Mutations in a minibinder against NrdR

The target is the ATP-cone domain of the transcriptional repressor NrdR from Deinococcus radiodurans.

Target sequence: LMVVKRSGVREAFNPDKLLRGLALASEKRPVEEAALRTFAYSFEDEVQGGEIPTEEIGRRAMTFLRPLDDVAYIRFASVYRDFDSLER

Starting binder sequence: SLFDEELIKKYDLNDLKGTILVLTLMIGRRYYANKGKPIEEVVKEVVEEVAKREGFSEKKKENLIDFMNEAFKLLLRSPKLLKEFIEFIKEIVN

Here is the predicted structure of the unmutated complex.
Amino acid sequence: LMVVKRSGVREAFNPDKLLRGLALASEKRPVEEAALRTFAYSFEDEVQGGEIPTEEIGRRAMTFLRPLDDVAYIRFASVYRDFDSLER
Amino acid sequence: SLFDEELIKKYDLNDLKGTILVLTLMIGRRYYANKGKPIEEVVKEVVEEVAKREGFSEKKKENLIDFMNEAFKLLLRSPKLLKEFIEFIKEIVN
């Protein structure tokens, strides 16, 4: 699975990097680590085409976090959102 | 203000994390210093000032206003939440 930046640059998707970001945003919050791990590691199975834009990774992670914990959601969004290109 | 200018010089505002940190500190300080002004007005003023200084696009400015409004609805529940959020972002910036 490749992550595609808006510039066209491609990088390999790293589920451990995503999990670390999610875990950091969820520190001392009532969010189960197992849920974060399941989301991060099942991510490739849910993505069609072998490529995903960087902003879509962030959008899906925020959609996942928002019902779980508002604070974790805001922390994650503050670090991973691309405010130049996101409509929300 | 001299505080705002030193803060903007200290952090890299081309980086999202630096931008969020600077905005959070400026909004927080200004909100608590100017009792009676709605948080949404403080957010708009601060984001517009930074956007003008740094040359942010209109799209980036609008998205930051929306995000900071959403964030401060939660962060104003207690001074502890705001302090912890600032500490979180500082850790990530460094």

All structures and outcomes here are computed rather than measured, so real binding may differ.

1. What does L16N, in the binder's helix 2, do to the starting design? Prediction: The modelled interface improves. Leucine rests against target R81 and F83, whereas asparagine keeps the F83 contact and forms a hydrogen bond with the R81 backbone. Its amide probably suits this spot because it can pair with exposed backbone, which leucine's side chain cannot. Elsewhere, binder K60 and E84 gain salt bridges to target D84 and R75, respectively, while binder E70 lets go of target Y73. L16N is carried forward.

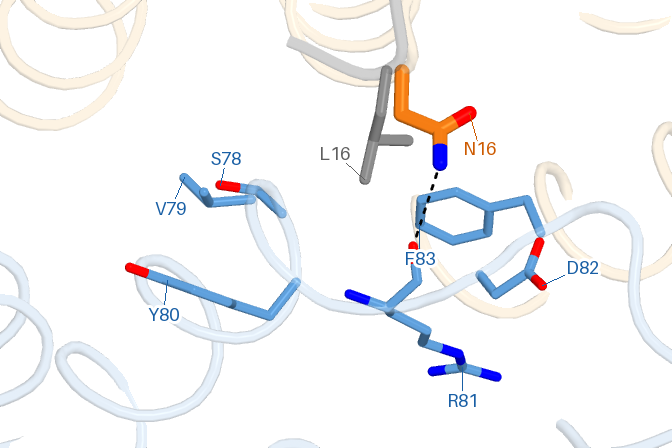
L16N beside target R81 and F83, with the old side chain in gray, the new one in orange and target residues in blue. The close-ups each come from a single predicted structure, whose polar contacts are dashed; the description keeps to bonds found in a majority of the models.

2. How does F85Y, in helix 5, compare with the best design so far? Prediction: It is far inferior by the score. Binder F85 lies against target I74, R75 and S78, and with tyrosine there the binder has no reliable placement. The only addition is a hydroxyl group, and the contacts do not explain so large an effect.

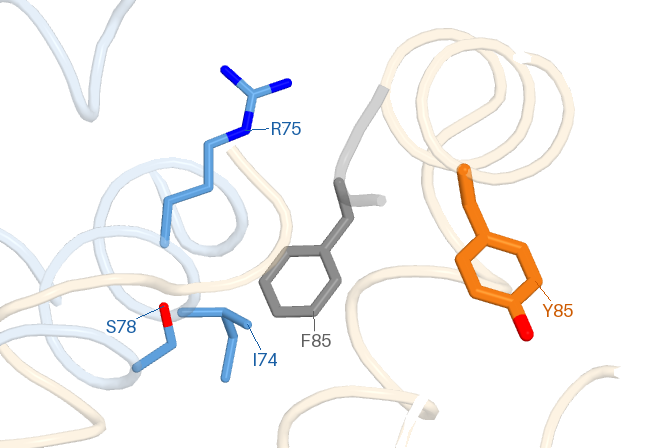
F85Y, overlaid on the earlier pose, with target I74, R75 and S78.

3. What follows from D66S/F67D/F88L/I89V, in helices 4 and 5? Prediction: Predicted affinity decreases sharply, and no dependable complex emerges. Binder F67 normally covers target I74, A77, S78 and F83, and binder F88 covers target L24, A25, R75 and V79. The other two positions only graze the target. Losing both rings, one to a charged group, is the likely cause, though no mutation is tested alone.

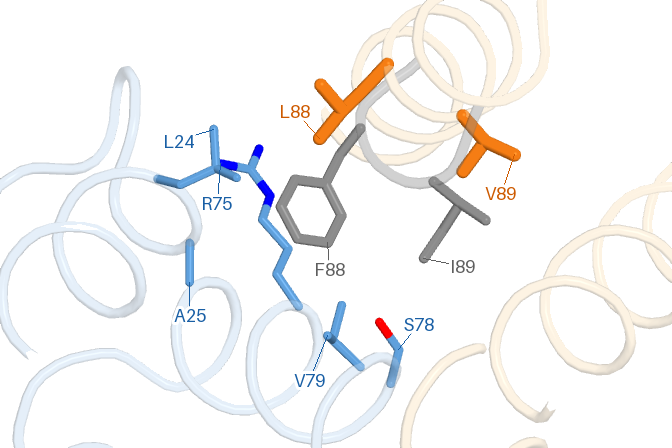
F88L and I89V, overlaid on the earlier pose, with target L24, A25, R75, S78 and V79.

4. How does I20L/K59A/E70K/R77Y, in helices 2 and 4, fare? Prediction: The set is predicted to be very damaging, leaving the binder's position uncertain. It removes the salt bridges from binder E70 to target R66 and from binder R77 to target D70, and the new lysine may repel R66. It also alters binder I20, which meets target S78 and F83, and binder K59, which meets target S85 and L86, so the blame cannot be apportioned.

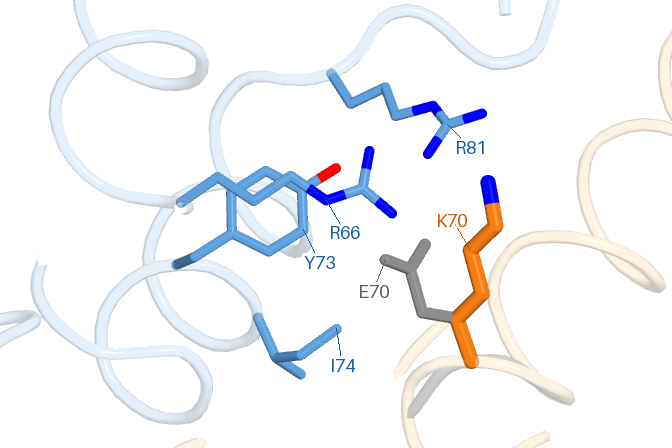
E70K, overlaid on the earlier pose, with target R66, Y73, I74 and R81.

5. What is the effect of F67V/E84A? Prediction: The modelled interface deteriorates severely, with no trustworthy arrangement of the two chains. Valine is hydrophobic but probably too short to span target I74, A77, S78 and F83 as the ring does. Alanine at binder position 84 also gives up the salt bridge to target R75, and either loss could contribute.

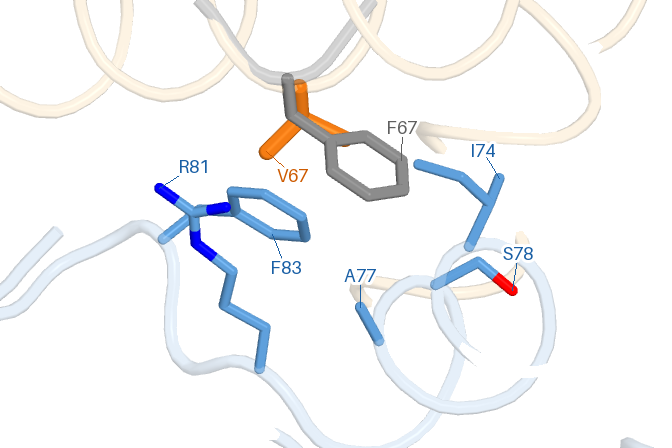
F67V, overlaid on the earlier pose, with target I74, A77, S78 and F83.

6. Does E70Q, in helix 4, make a difference? Prediction: It is predicted to be harmless, though no gain. Glutamate pairs with target R66 and leans on target I74, while the neutral glutamine only brushes target I74 and R81. This salt bridge therefore seems dispensable. The best design so far keeps E70.

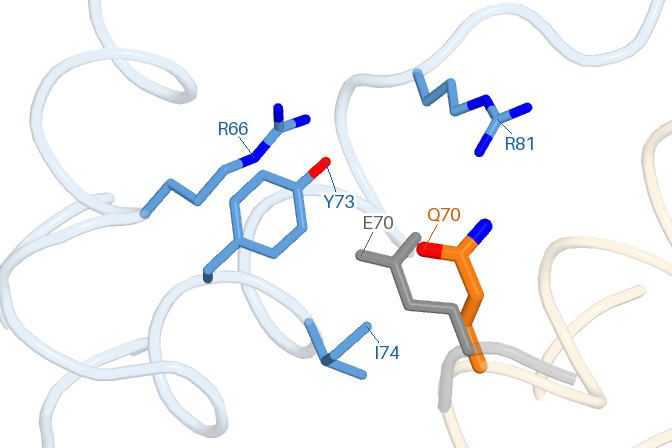
E70Q with target R66, Y73, I74 and R81.

7. What happens with N16F/K59H/N63Y/F85G? Prediction: This variant is far inferior by the score and cannot be placed with confidence. It replaces both asparagines that bond to the target backbone, N16 at target R81 and N63 at target F83 and S85, and changes the lysine beside target S85 and L86. Glycine also strips away the binder's F85 ring and may loosen helix 5. Several of these changes could add up.

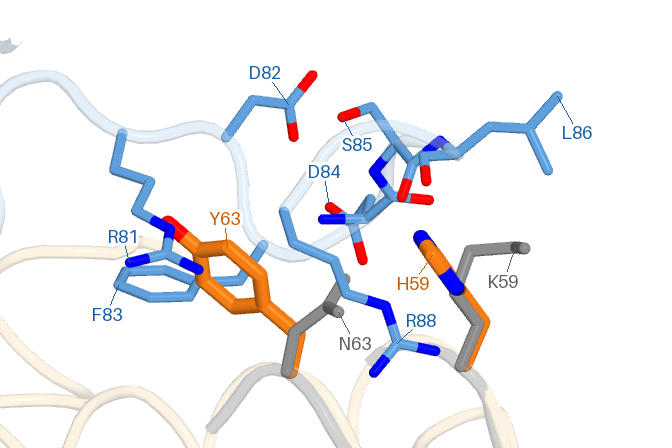
N63Y and K59H, overlaid on the earlier pose, with target F83, D84, S85 and L86.

8. Where does K59E/I92V stand? Prediction: The pair is predicted to be tolerated, about level with the best design so far. In helix 4, glutamate keeps the lysine's contact with target L86 but drops S85. In helix 5, the shorter valine still reaches target V79 but no longer L24. The lost contacts appear to be peripheral, and neither mutation is adopted here.

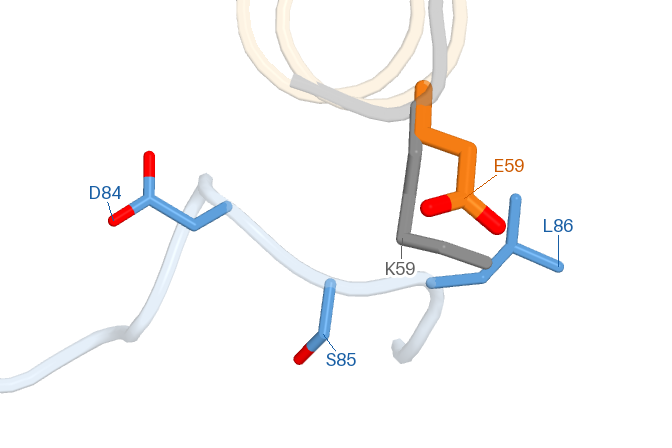
K59E with target D84, S85 and L86.

9. What comes of L64F/I89K? Prediction: Predicted affinity decreases greatly. Binder L64 in helix 4 ordinarily touches target F83, and binder I89 in helix 5 skims target S78. The variant settles in a different orientation, where neither new residue holds a consistent contact with the target. A bulkier ring may crowd the space around F83, or lysine may bring a charge too near the hydrophobic contacts.

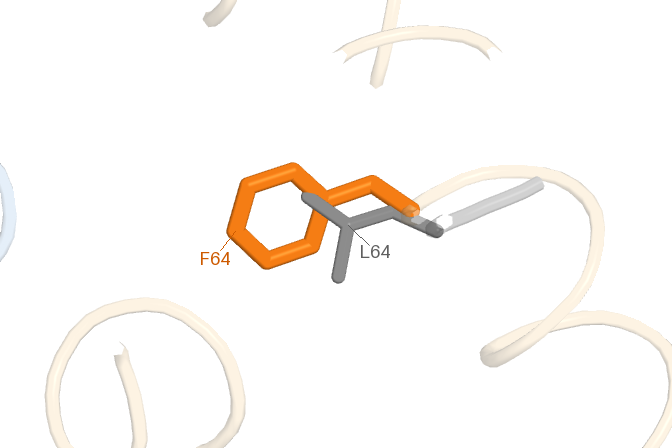
L64F, with the earlier binder overlaid on the variant's pose.

10. How does the design respond to N16M/I20S/N63V/F88D? Prediction: The combination is predicted to be very harmful, and no clear binding mode remains. Methionine and valine cannot reproduce the asparagines' hydrogen bonds to the target backbone, and serine offers less surface to target S78 and F83. Aspartate puts a charge where binder F88 meets target L24, A25, R75 and V79. Any of these might account for the decline.

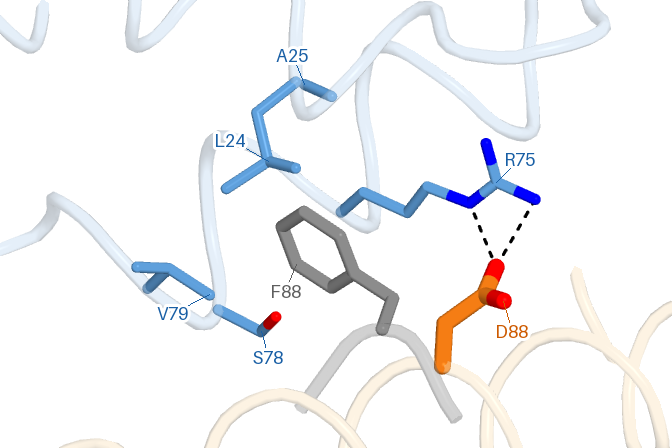
F88D with target L24, A25, R75 and V79.

11. What does D4E/E54R/K59E/F85Y do? Prediction: Predicted affinity is essentially unchanged. Binder positions 4 and 54, in helices 1 and 3, have no lasting target contact before or after. Binder E59 stays against target S85 and L86 and adds a hydrogen bond to the L86 backbone. Binder Y85 lies on target I74 and R75, as phenylalanine does, and forms a hydrogen bond with S78. Tyrosine can thus fit despite variant 2, and the contacts do not settle why the outcomes differ. The best design so far still carries only L16N.

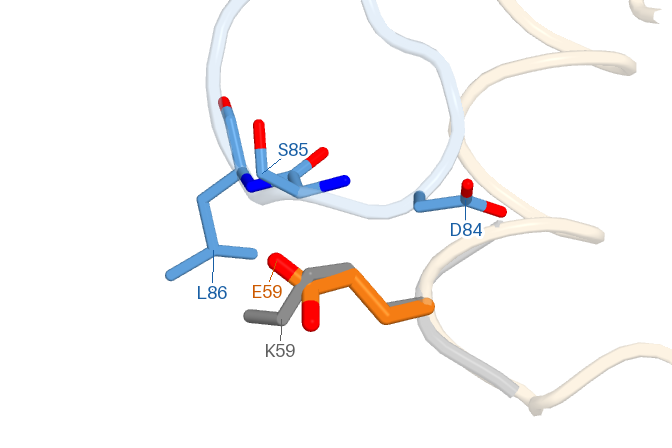
K59E in this variant, with target D84, S85 and L86.

12. What is the result of A71L/L74I, both in helix 4? Prediction: The pair is predicted to be advantageous. Binder position 71 still meets target I74, now with a larger hydrophobic side chain. Isoleucine at binder position 74 retains the contacts with target D70 and I74 and adds V71. Fuller coverage of this target helix plausibly explains the gain, though neither mutation is isolated. Binder E70 also regains its hydrogen bond to target Y73, while binder F85 loses touch with target I74. Both mutations are carried forward.

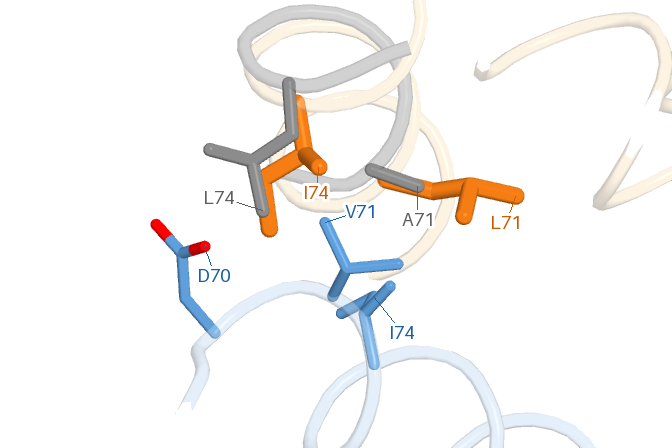
Binder mutations A71L and L74I with target D70, V71 and I74.

13. How does F67Y/I89M/E91R/I92V compare? Prediction: Predicted affinity increases. Binder Y67 keeps a ring against target A77, S78, R81 and F83, and adds hydrogen bonds to the backbone of target I74 and S78 and to the S78 side chain. E91R turns a like-charge encounter with target E27 into a salt bridge. Binder M89 rests on target S78, which isoleucine hardly reaches, while binder V92 keeps target V79 and gives up L24. Nearby contacts shift too: binder L75 and F85 now meet target I74, and contacts with target V71 are lost. The new polar interactions are plausible causes, but the credit belongs to the set, and all four are kept.

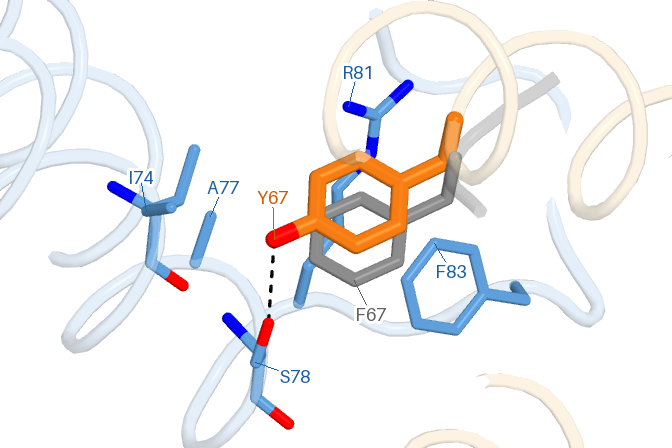
F67Y with target I74, A77, S78, R81 and F83.

14. What about L71N, in helix 4? Prediction: The modelled interface deteriorates. Asparagine still touches target I74, so the difference probably lies in the kind of contact. It is close to leucine in size, but its amide finds no hydrogen-bonding partner on an isoleucine side chain. The exchange seen in variant 1 faces a different surface here, and L71 stays.

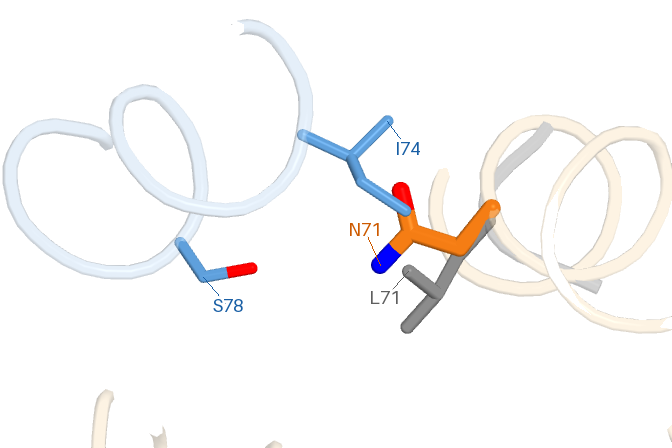
L71N with target I74 and S78.

15. What is expected of L2I/I8L/D15K/R77S? Prediction: It is far inferior by the score, with no convincing placement on the target. Binder L2 and I8 in helix 1 and D15 in a loop make no persistent target contact, whereas binder R77 forms a salt bridge with target D70. Losing that bridge is the most direct explanation and would fit variant 4, although the other mutations could disturb the binder's own fold.

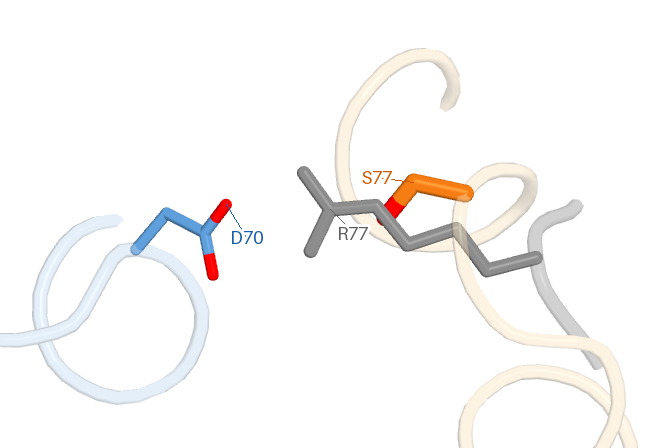
R77S, overlaid on the earlier pose, with target D70.

16. How does N16Y/K59Y/I74R/F88E turn out? Prediction: These mutations are predicted to be highly damaging, and the geometry of the complex becomes uncertain. Tyrosines replace the asparagine bonded to target R81 and the lysine beside target L86. Charged residues replace binder I74, next to target D70 and I74, and binder F88, next to target L24, A25, R75 and V79. Each new charge has an opposite one nearby, but that may be poor compensation for lost hydrophobic contact.

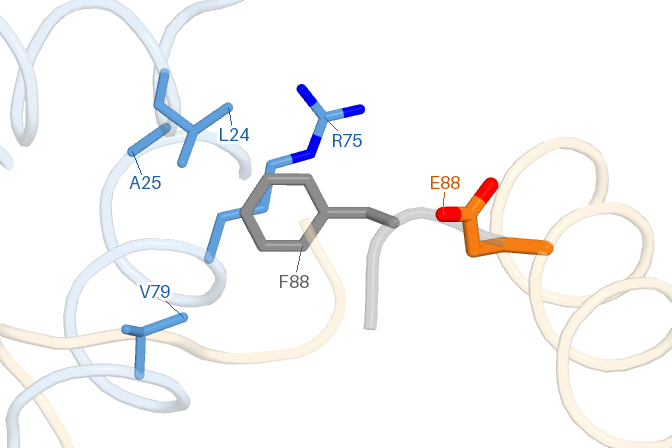
F88E, overlaid on the earlier pose, with target L24, A25, R75 and V79.

The best design overall is variant 13, which carries L16N/F67Y/A71L/L74I/I89M/E91R/I92V. It is far superior to the start by the score, and its interface is modelled with confidence.

Final binder sequence: SLFDEELIKKYDLNDNKGTILVLTLMIGRRYYANKGKPIEEVVKEVVEEVAKREGFSEKKKENLIDYMNELFKILLRSPKLLKEFIEFMKRVVN

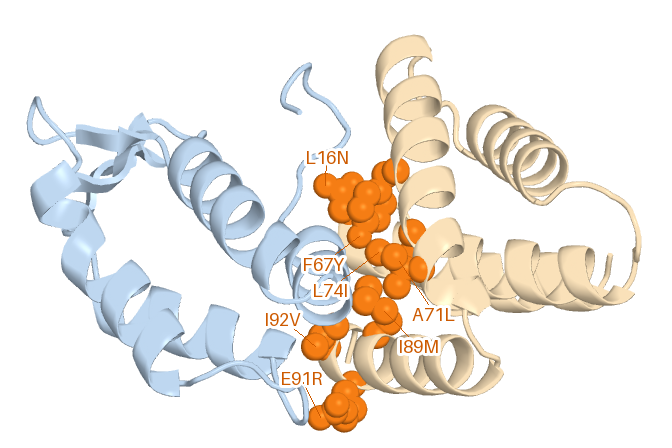
The whole final complex, with the target in pale blue, the binder in pale orange and side chains that differ from the start as orange spheres.

Against this target, the predictions favor a hydrophobic face built from binder helices 4 and 5. It has aromatic rings at positions 67, 85 and 88, covering the target helix from I74 to V79 along with L24, A25 and F83. Tyrosine at binder position 67 adds hydrogen bonds, while phenylalanine is the safer choice at 85. Leucine at 71 and isoleucine at 74 supply aliphatic contact with target I74.

Around that face, the favored design has asparagines at 16 and 63 to bond with the backbone of the target's R81 to S85 loop, and arginines at 77 and 91 opposite target D70 and E27. Binder positions 59, 70 and 92 accept some variation. The predictions argue against asparagine at 71 and, on the weaker evidence of combined mutations, against small or charged replacements for the rings, extra bulk at 64, positive charge at 74 or 89, and removal of R77.